How does a protein grip a surface where charged and polar side chains lie among greasy and aromatic ones? Covering the greasy parts is favorable, but any polar group buried along the way needs a partner to replace its water. That is the problem posed by this largely helical site on a cullin neddylation domain-containing protein from Kingdonia uniflora.

The target: MDFFEFNSKFTHTRTELKTPLLLTEEERWDKKTRIFEFINQNKTSEIDAMIIKVMKNHKVLAHQQLAKCVIELSKTFQPDEETIKKRIESLIEHRYMRRDELNDRKYWYVP

Our starting binder, a nanobody: QVQLVESGGGLVQAGGSLRLSCAASESISSFYAMGWFRQAPGPEREFVATIIISGGLTYYRNSVKGRFTISRDNAKNTVYLQMNNMKPEDTAVYYCAAQRRPGLPRAEYYDYWGQGTQVTVSS

The predicted pose of the binder on its target:
Amino acid sequence: MDFFEFNSKFTHTRTELKTPLLLTEEERWDKKTRIFEFINQNKTSEIDAMIIKVMKNHKVLAHQQLAKCVIELSKTFQPDEETIKKRIESLIEHRYMRRDELNDRKYWYVP
Amino acid sequence: QVQLVESGGGLVQAGGSLRLSCAASESISSFYAMGWFRQAPGPEREFVATIIISGGLTYYRNSVKGRFTISRDNAKNTVYLQMNNMKPEDTAVYYCAAQRRPGLPRAEYYDYWGQGTQVTVSS
Repeated sequence: MDFFEFNSKFTHTRTELKTPLLLTEEERWDKKTRIFEFINQNKTSEIDAMIIKVMKNHKVLAHQQLAKCVIELSKTFQPDEETIKKRIESLIEHRYMRRDELNDRKYWYVP
Repeated sequence: QVQLVESGGGLVQAGGSLRLSCAASESISSFYAMGWFRQAPGPEREFVATIIISGGLTYYRNSVKGRFTISRDNAKNTVYLQMNNMKPEDTAVYYCAAQRRPGLPRAEYYDYWGQGTQVTVSS
């Protein structure tokens, strides 16, 4: 079962005049941080696993290629680019991947 | 090489509480995640709770959510499962497990396993 039906609609803009009813709420999920963090928790290990799976198979990829592969692998939700970037940064910080020394938008798998 | 040792199991009355500990033989910061699984009579080991070590993010099986809490103490290389408001259906052997590298919170993605500790909830 998927997490959210349009997690990927990243037309990300405030021009979408919020209908308060959409906010209605069970989905509007009041506040905020609690619900937002719950959503991120549900996706974090899936995104990390997908990034590492792709990197293990390719060994080296540019950021755009890695992000595209992760989005294509995701069948239950559509992670946005910023979320993928944050997970990549975390995986690099914890040494599951590393940046190329000459091109910091190119990553290497670390076994 | 990696050893996970569970403790804290035992007999508890329904409604009671129990706290399990899992001590690791190496720094738990070297793992991506640690978690708890359980097995009642039957073939399947079921997921209970997991924690991603680096950020402290937690995941729970729906039937224990709100009653069980997983936590970690990096300085002691230990992960805990606080089990409150226990029910007879929580009776099982509880296993600590660890993932070295990023993976899903499913048993097949865990590389290291403890020996298990029996938890029995009496009516």

Nothing here has been measured: structures and binding outcomes alike are predictions. Numbering runs sequentially along each chain, with no antibody scheme. Every substitution is in the binder, and each mutant is built on and compared with the reference, the best design so far.

## Mutant 1: L104T+P105A

The L104T+P105A mutant is predicted to associate less readily than the reference. In CDR3, Leu104 rests against target Glu46, whereas the smaller threonine only grazes that region. Alanine loses Pro105's faint touch on target Ser45. The binder shifts, its Gly103 gaining a backbone hydrogen bond to Ser45 while its Pro102 leaves target Leu91, apparently a poor trade.

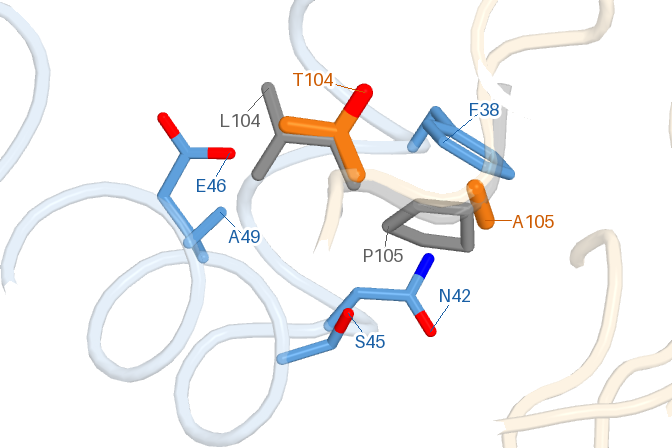
L104T+P105A near target Ser45, Glu46 and Ala49, with old side chains in gray, new ones in orange and target residues in blue. In every panel, a dashed line is a polar contact in that particular model; the text counts only contacts that most of the models share.

## Mutant 2: R100K+P102F

We class R100K+P102F as strongly affinity-reducing in the model. No reliable pose emerges. In the reference CDR3, Arg100 hydrogen-bonds through its backbone to target Tyr96, and Pro102 nestles against target Asp48, Ile52, Leu91 and Tyr96. Lysine could keep a backbone bond, so I suspect phenylalanine's bulk.

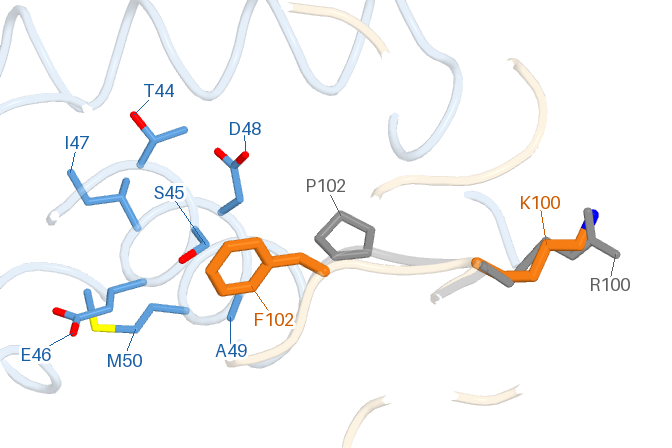
R100K+P102F overlaid on the reference pose, near target Asp48 and Ala49.

## Mutant 3: Y32H+G103T

Y32H+G103T is expected to lower affinity sharply. CDR1's Tyr32 hydrogen-bonds to target Asp48 and lies against both it and target Tyr96. Histidine may be too short for that job, and threonine may crowd CDR3 where Gly103 skims target Ser45 and Ala49. Without a dependable pose, both remain guesses.

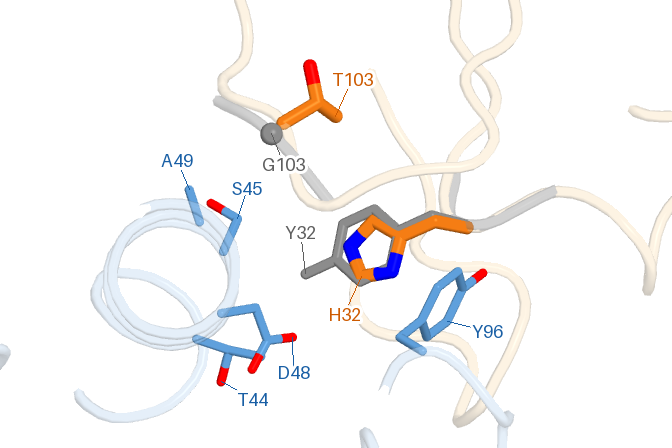
Y32H+G103T overlaid on the reference pose, near target Ser45, Asp48, Ala49 and Tyr96.

## Mutant 4: Y32L+S54Y

Next to the reference, Y32L+S54Y is predicted to bind worse. The nanobody docks differently. Leu32, with no hydroxyl for target Asp48, meets target Thr33, Phe36 and Glu37. CDR2's position 54 leaves target His94 for Phe36 and Ile39. These new contacts seem not to repay the lost ones.

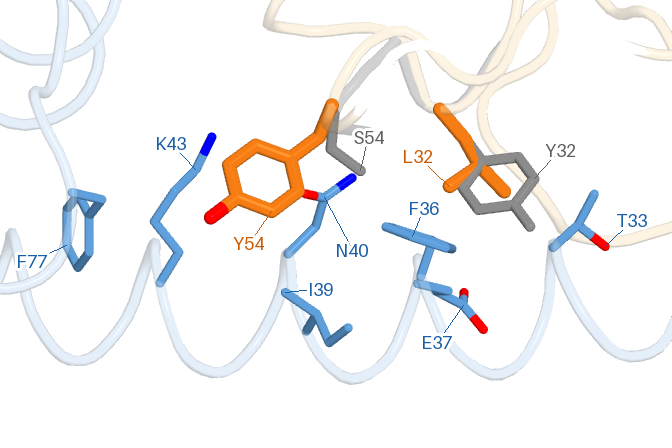
Y32L+S54Y in the new pose with the old binder overlaid, near target Thr33, Phe36, Glu37 and Ile39.

## Mutant 5: S30D+Y59S

S30D+Y59S makes predicted binding stronger. Yet CDR2's Tyr59 lay against target Asn42 and hydrogen-bonded to the target's Ser45 backbone, while serine merely brushes Asn42. In CDR1, Asp30 loses Ser30's slight contact with target Tyr96. The contacts don't explain this gain. We carry both substitutions forward as the new reference.

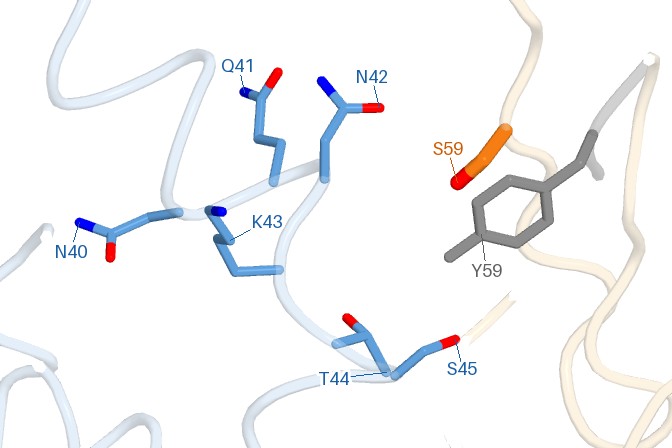
Y59S beside target Asn42 and Ser45.

## Mutant 6: L57H+R101V

The computed effect of L57H+R101V on binding is a large reduction. In CDR2, histidine keeps leucine's contact with target Thr44. In CDR3, however, Arg101 stretches along target Tyr96 and Pro111 and hydrogen-bonds to the target's Val110 backbone. Short, nonpolar valine hardly reaches Tyr96, and the pose shifts, making R101V the likelier cause.

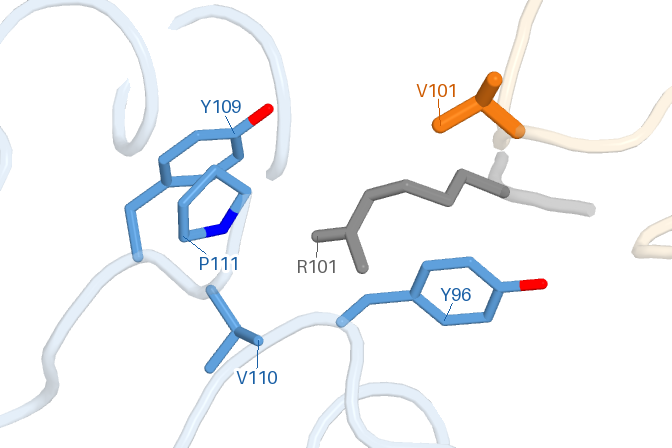
R101V near target Tyr96, Val110 and Pro111.

## Mutant 7: R101Y+R106Q

The R101Y+R106Q mutant is modelled as associating far less readily than the reference. It finds no convincing pose. CDR3's Arg106 had no lasting target contact, so suspicion falls on position 101, where a rigid ring may be unable to follow arginine's path to the target's Val110 backbone.

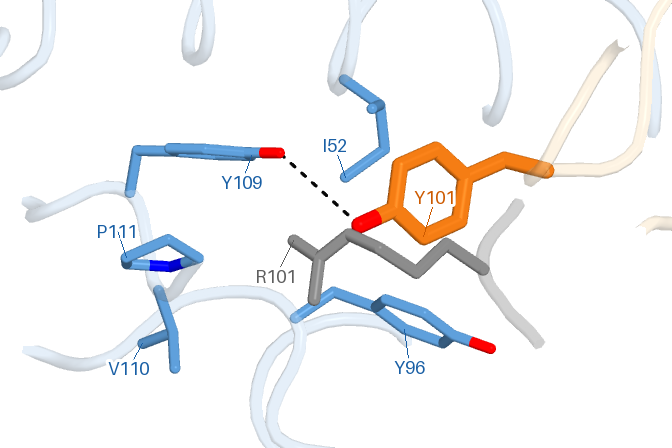
R101Y near target Tyr96, Tyr109, Val110 and Pro111.

## Mutant 8: Y32G+P105N

Our predicted label for Y32G+P105N is strongly affinity-reducing. Glycine removes the ring and hydroxyl that engage target Tyr96 and Asp48. Pro105 only skims target Ser45, but replacing it could loosen CDR3. Either might explain why the binder's placement becomes uncertain.

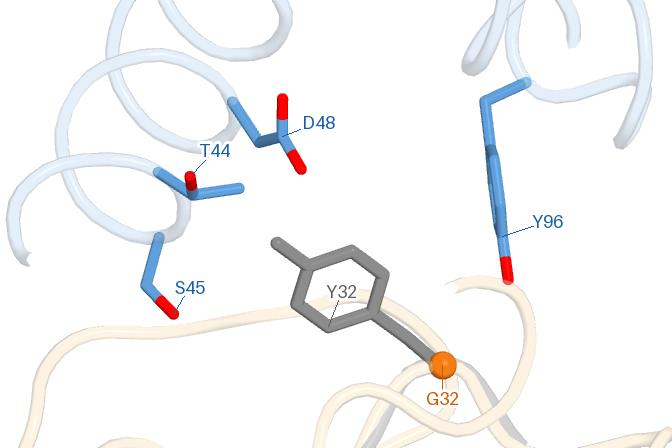
Y32G overlaid on the reference pose, near target Asp48 and Tyr96.

## Mutant 9: S54H+L57H

S54H+L57H is expected to raise affinity. Ser54 simply touched target His94; histidine keeps that contact and adds a hydrogen bond, as its ring can donate or accept one. His57 sits against target Thr44, as leucine did. The new bond plausibly explains the gain, though neither substitution is tested alone. Both join the reference.

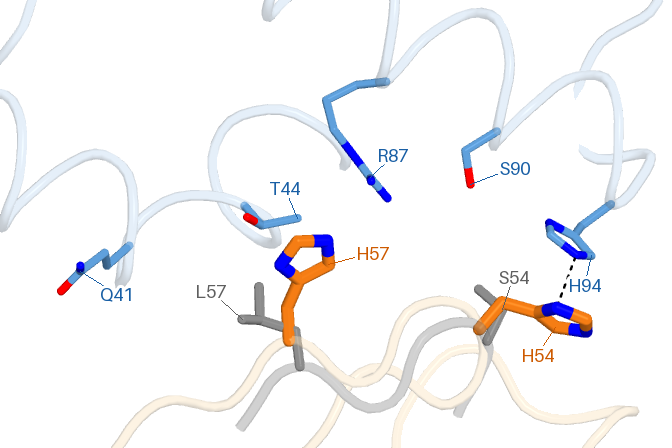
S54H+L57H near target His94 and Thr44.

## Mutant 10: Y32K+L104P

Against this reference, Y32K+L104P is predicted to bind far worse. No credible pose remains. Lysine might pair with target Asp48, but offers no ring for target Tyr96. Proline constrains the backbone and removes the leucine side chain that now covers target Glu46 and Ala49.

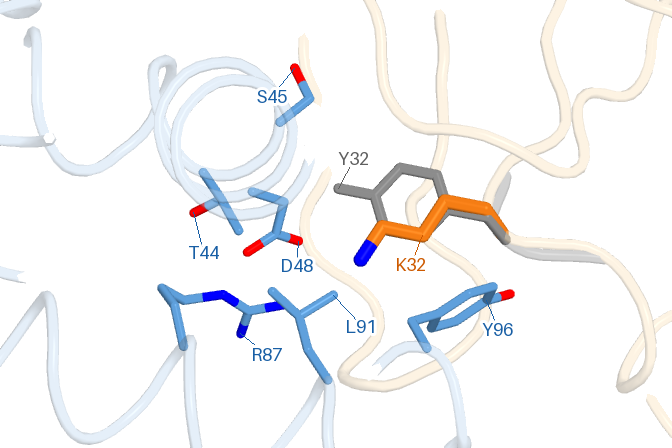
Y32K overlaid on the reference pose, near target Asp48 and Tyr96.

## Mutant 11: F31L+R101G

F31L+R101G makes computed binding much weaker. CDR1's position 31 grazes target Tyr96 with either side chain. Arg101, which by now also hydrogen-bonds to target Tyr109, probably matters more: glycine keeps only a trace of contact with Tyr96. The binder shifts, and its Pro102 again loses target Leu91.

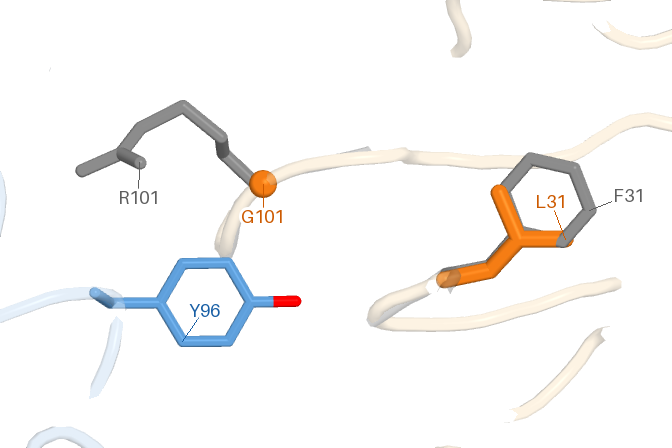
F31L+R101G in the new pose with the old binder overlaid, near target Tyr96.

## Mutant 12: F31W+Y32K

The predicted effect of F31W+Y32K is a steep reduction in binding. The pose is unresolved. Tryptophan enlarges a residue that scarcely meets target Tyr96, while lysine again displaces the tyrosine at target Asp48. An opposite charge seems insufficient here, although tryptophan could share the blame.

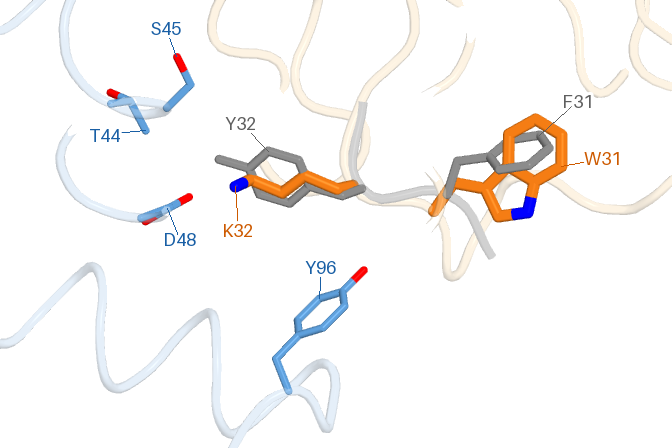
F31W+Y32K overlaid on the reference pose, near target Asp48 and Tyr96.

## Mutant 13: Y32T+I52W

The Y32T+I52W mutant is predicted to associate far less readily than the reference. We get no trustworthy pose. Threonine has a hydroxyl but probably lacks the reach to target Asp48. Tryptophan may overfill the space where CDR2's Ile52 meets target Thr44 and Ser45.

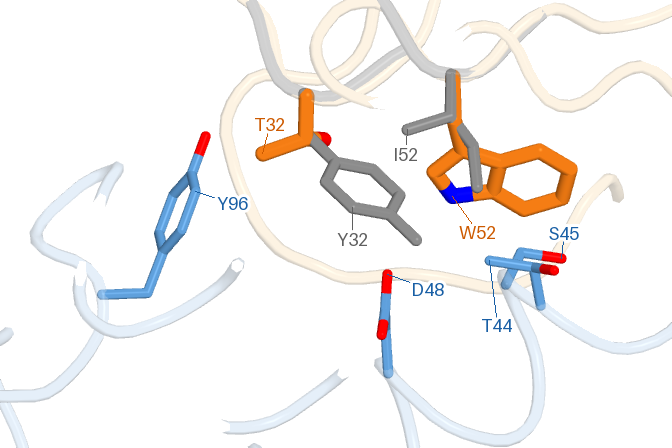
Y32T+I52W overlaid on the reference pose, near target Thr44, Ser45, Asp48 and Tyr96.

## Mutant 14: H54F+R101D

The model marks H54F+R101D as strongly affinity-reducing. No clear docking survives. Phenylalanine cannot make His54's hydrogen bond to target His94. Aspartate shortens position 101 and reverses its charge, presumably forfeiting the bonds to target Tyr109 and Val110.

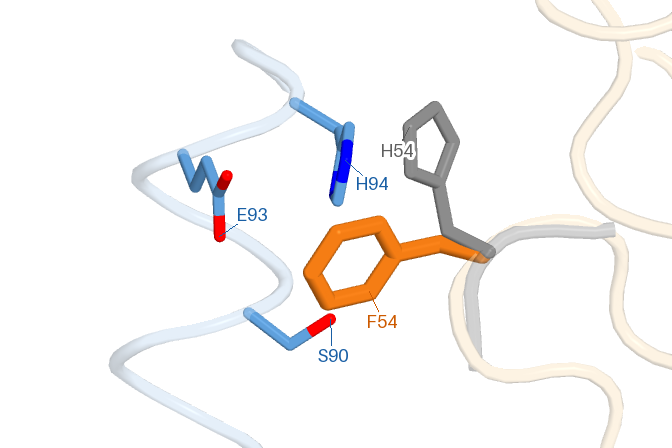
H54F overlaid on the reference pose, near target Ser90, Glu93 and His94.

## Mutant 15: R100N+G103P

R100N+G103P is expected to lower affinity greatly. The binder adopts another pose. Asn100 loses the backbone hydrogen bond to target Tyr96, and Pro103 brushes Tyr96 instead of target Ser45 and Ala49. Exchanging flexible glycine for proline may well reshape CDR3.

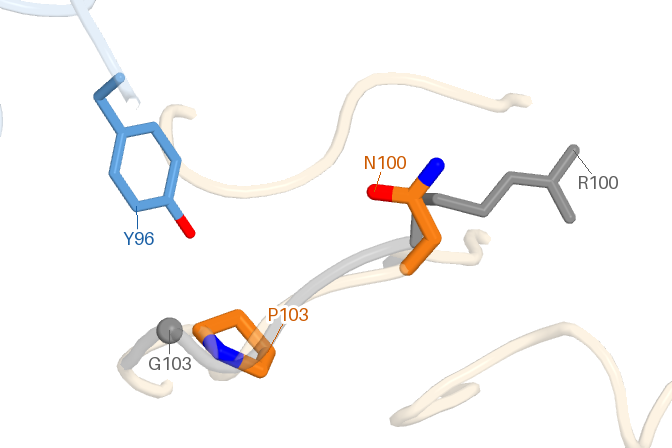
R100N+G103P in the new pose with the old binder overlaid, near target Tyr96.

## Mutant 16: H57F+P102D

Beside the reference, H57F+P102D binds far worse in the model. Its pose is uncertain. Phenylalanine replaces a polar ring at target Thr44. More suspiciously, aspartate would put a negative charge where Pro102 meets the target's acidic Asp48 and greasy Ile52 and Leu91.

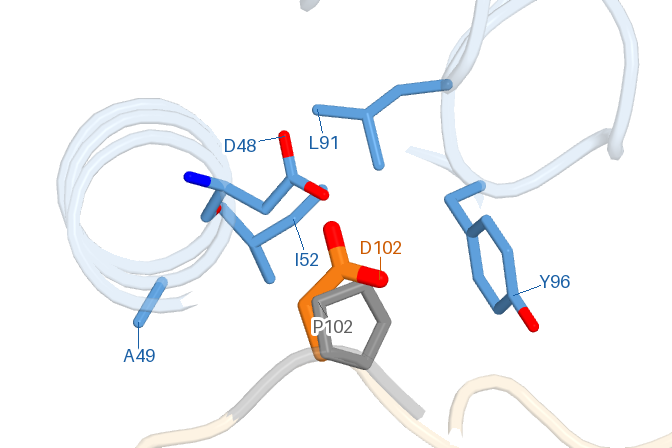
P102D overlaid on the reference pose, near target Asp48, Ile52, Leu91 and Tyr96.

## Mutant 17: S59F+P105H

S59F+P105H makes predicted binding much weaker. No pose is well supported. Ser59 and Pro105 only brush target Asn42 and Ser45, respectively, so lost contacts explain little. Tyrosine fitted at 59 earlier, which points tentatively to a change in CDR3's shape rather than bulk at 59.

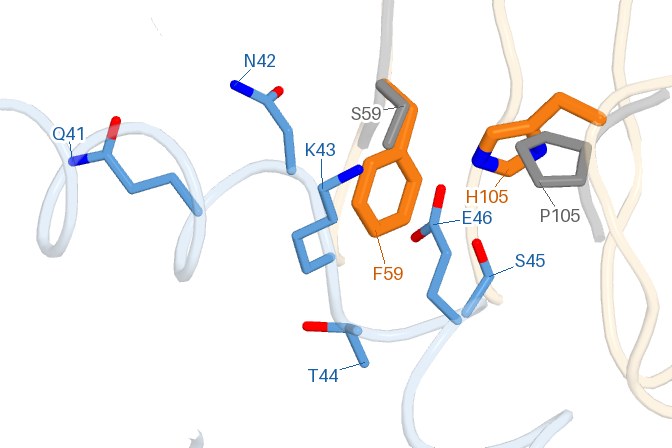
S59F+P105H overlaid on the reference pose, near target Asn42, Ser45 and Glu46.

## The final design and its target

The best design is mutant 9, carrying S30D+S54H+L57H+Y59S: QVQLVESGGGLVQAGGSLRLSCAASESISDFYAMGWFRQAPGPEREFVATIIIHGGHTSYRNSVKGRFTISRDNAKNTVYLQMNNMKPEDTAVYYCAAQRRPGLPRAEYYDYWGQGTQVTVSS

It is predicted to bind far better than the start, with moderate confidence in the modelled interface.

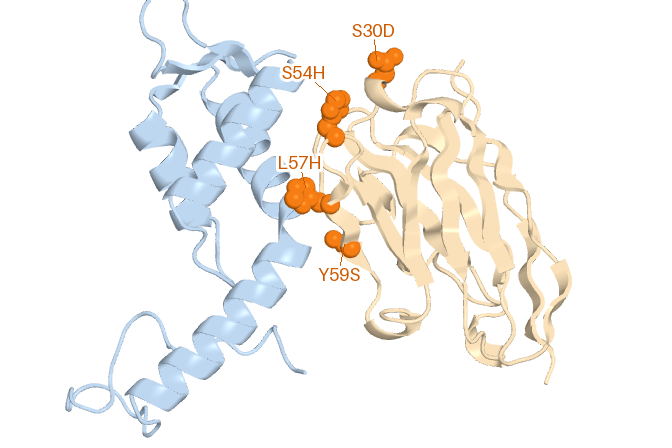
The final complex, with target in pale blue, binder in pale orange and side chains that differ from the start as orange spheres.

So what does this target want? Substitutions always came in pairs, so single-position preferences are inferences. The predictions favor three anchors on the binder. Tyr32 supplies a ring for target Tyr96 and a hydroxyl for Asp48. Arg101 supplies a long hydrogen-bond donor reaching target Tyr109 and the Val110 backbone. Compact, uncharged Pro102 fits against target Ile52 and Leu91. Every mutant replacing one of these is predicted to bind worse.

Around them, the predictions favor preserving CDR3's shape, including Arg100's backbone bond to target Tyr96, Gly103, Pro105, and Leu104 over target Glu46 and Ala49. In CDR2, they favor Ile52 and His57 at target Thr44, and a hydrogen-bonding histidine at 54 facing target His94. Position 59 can be small, at least alongside Asp30. They argue against shortening Tyr32 or Arg101, adding bulk or negative charge at 102, and introducing proline at 103 or 104.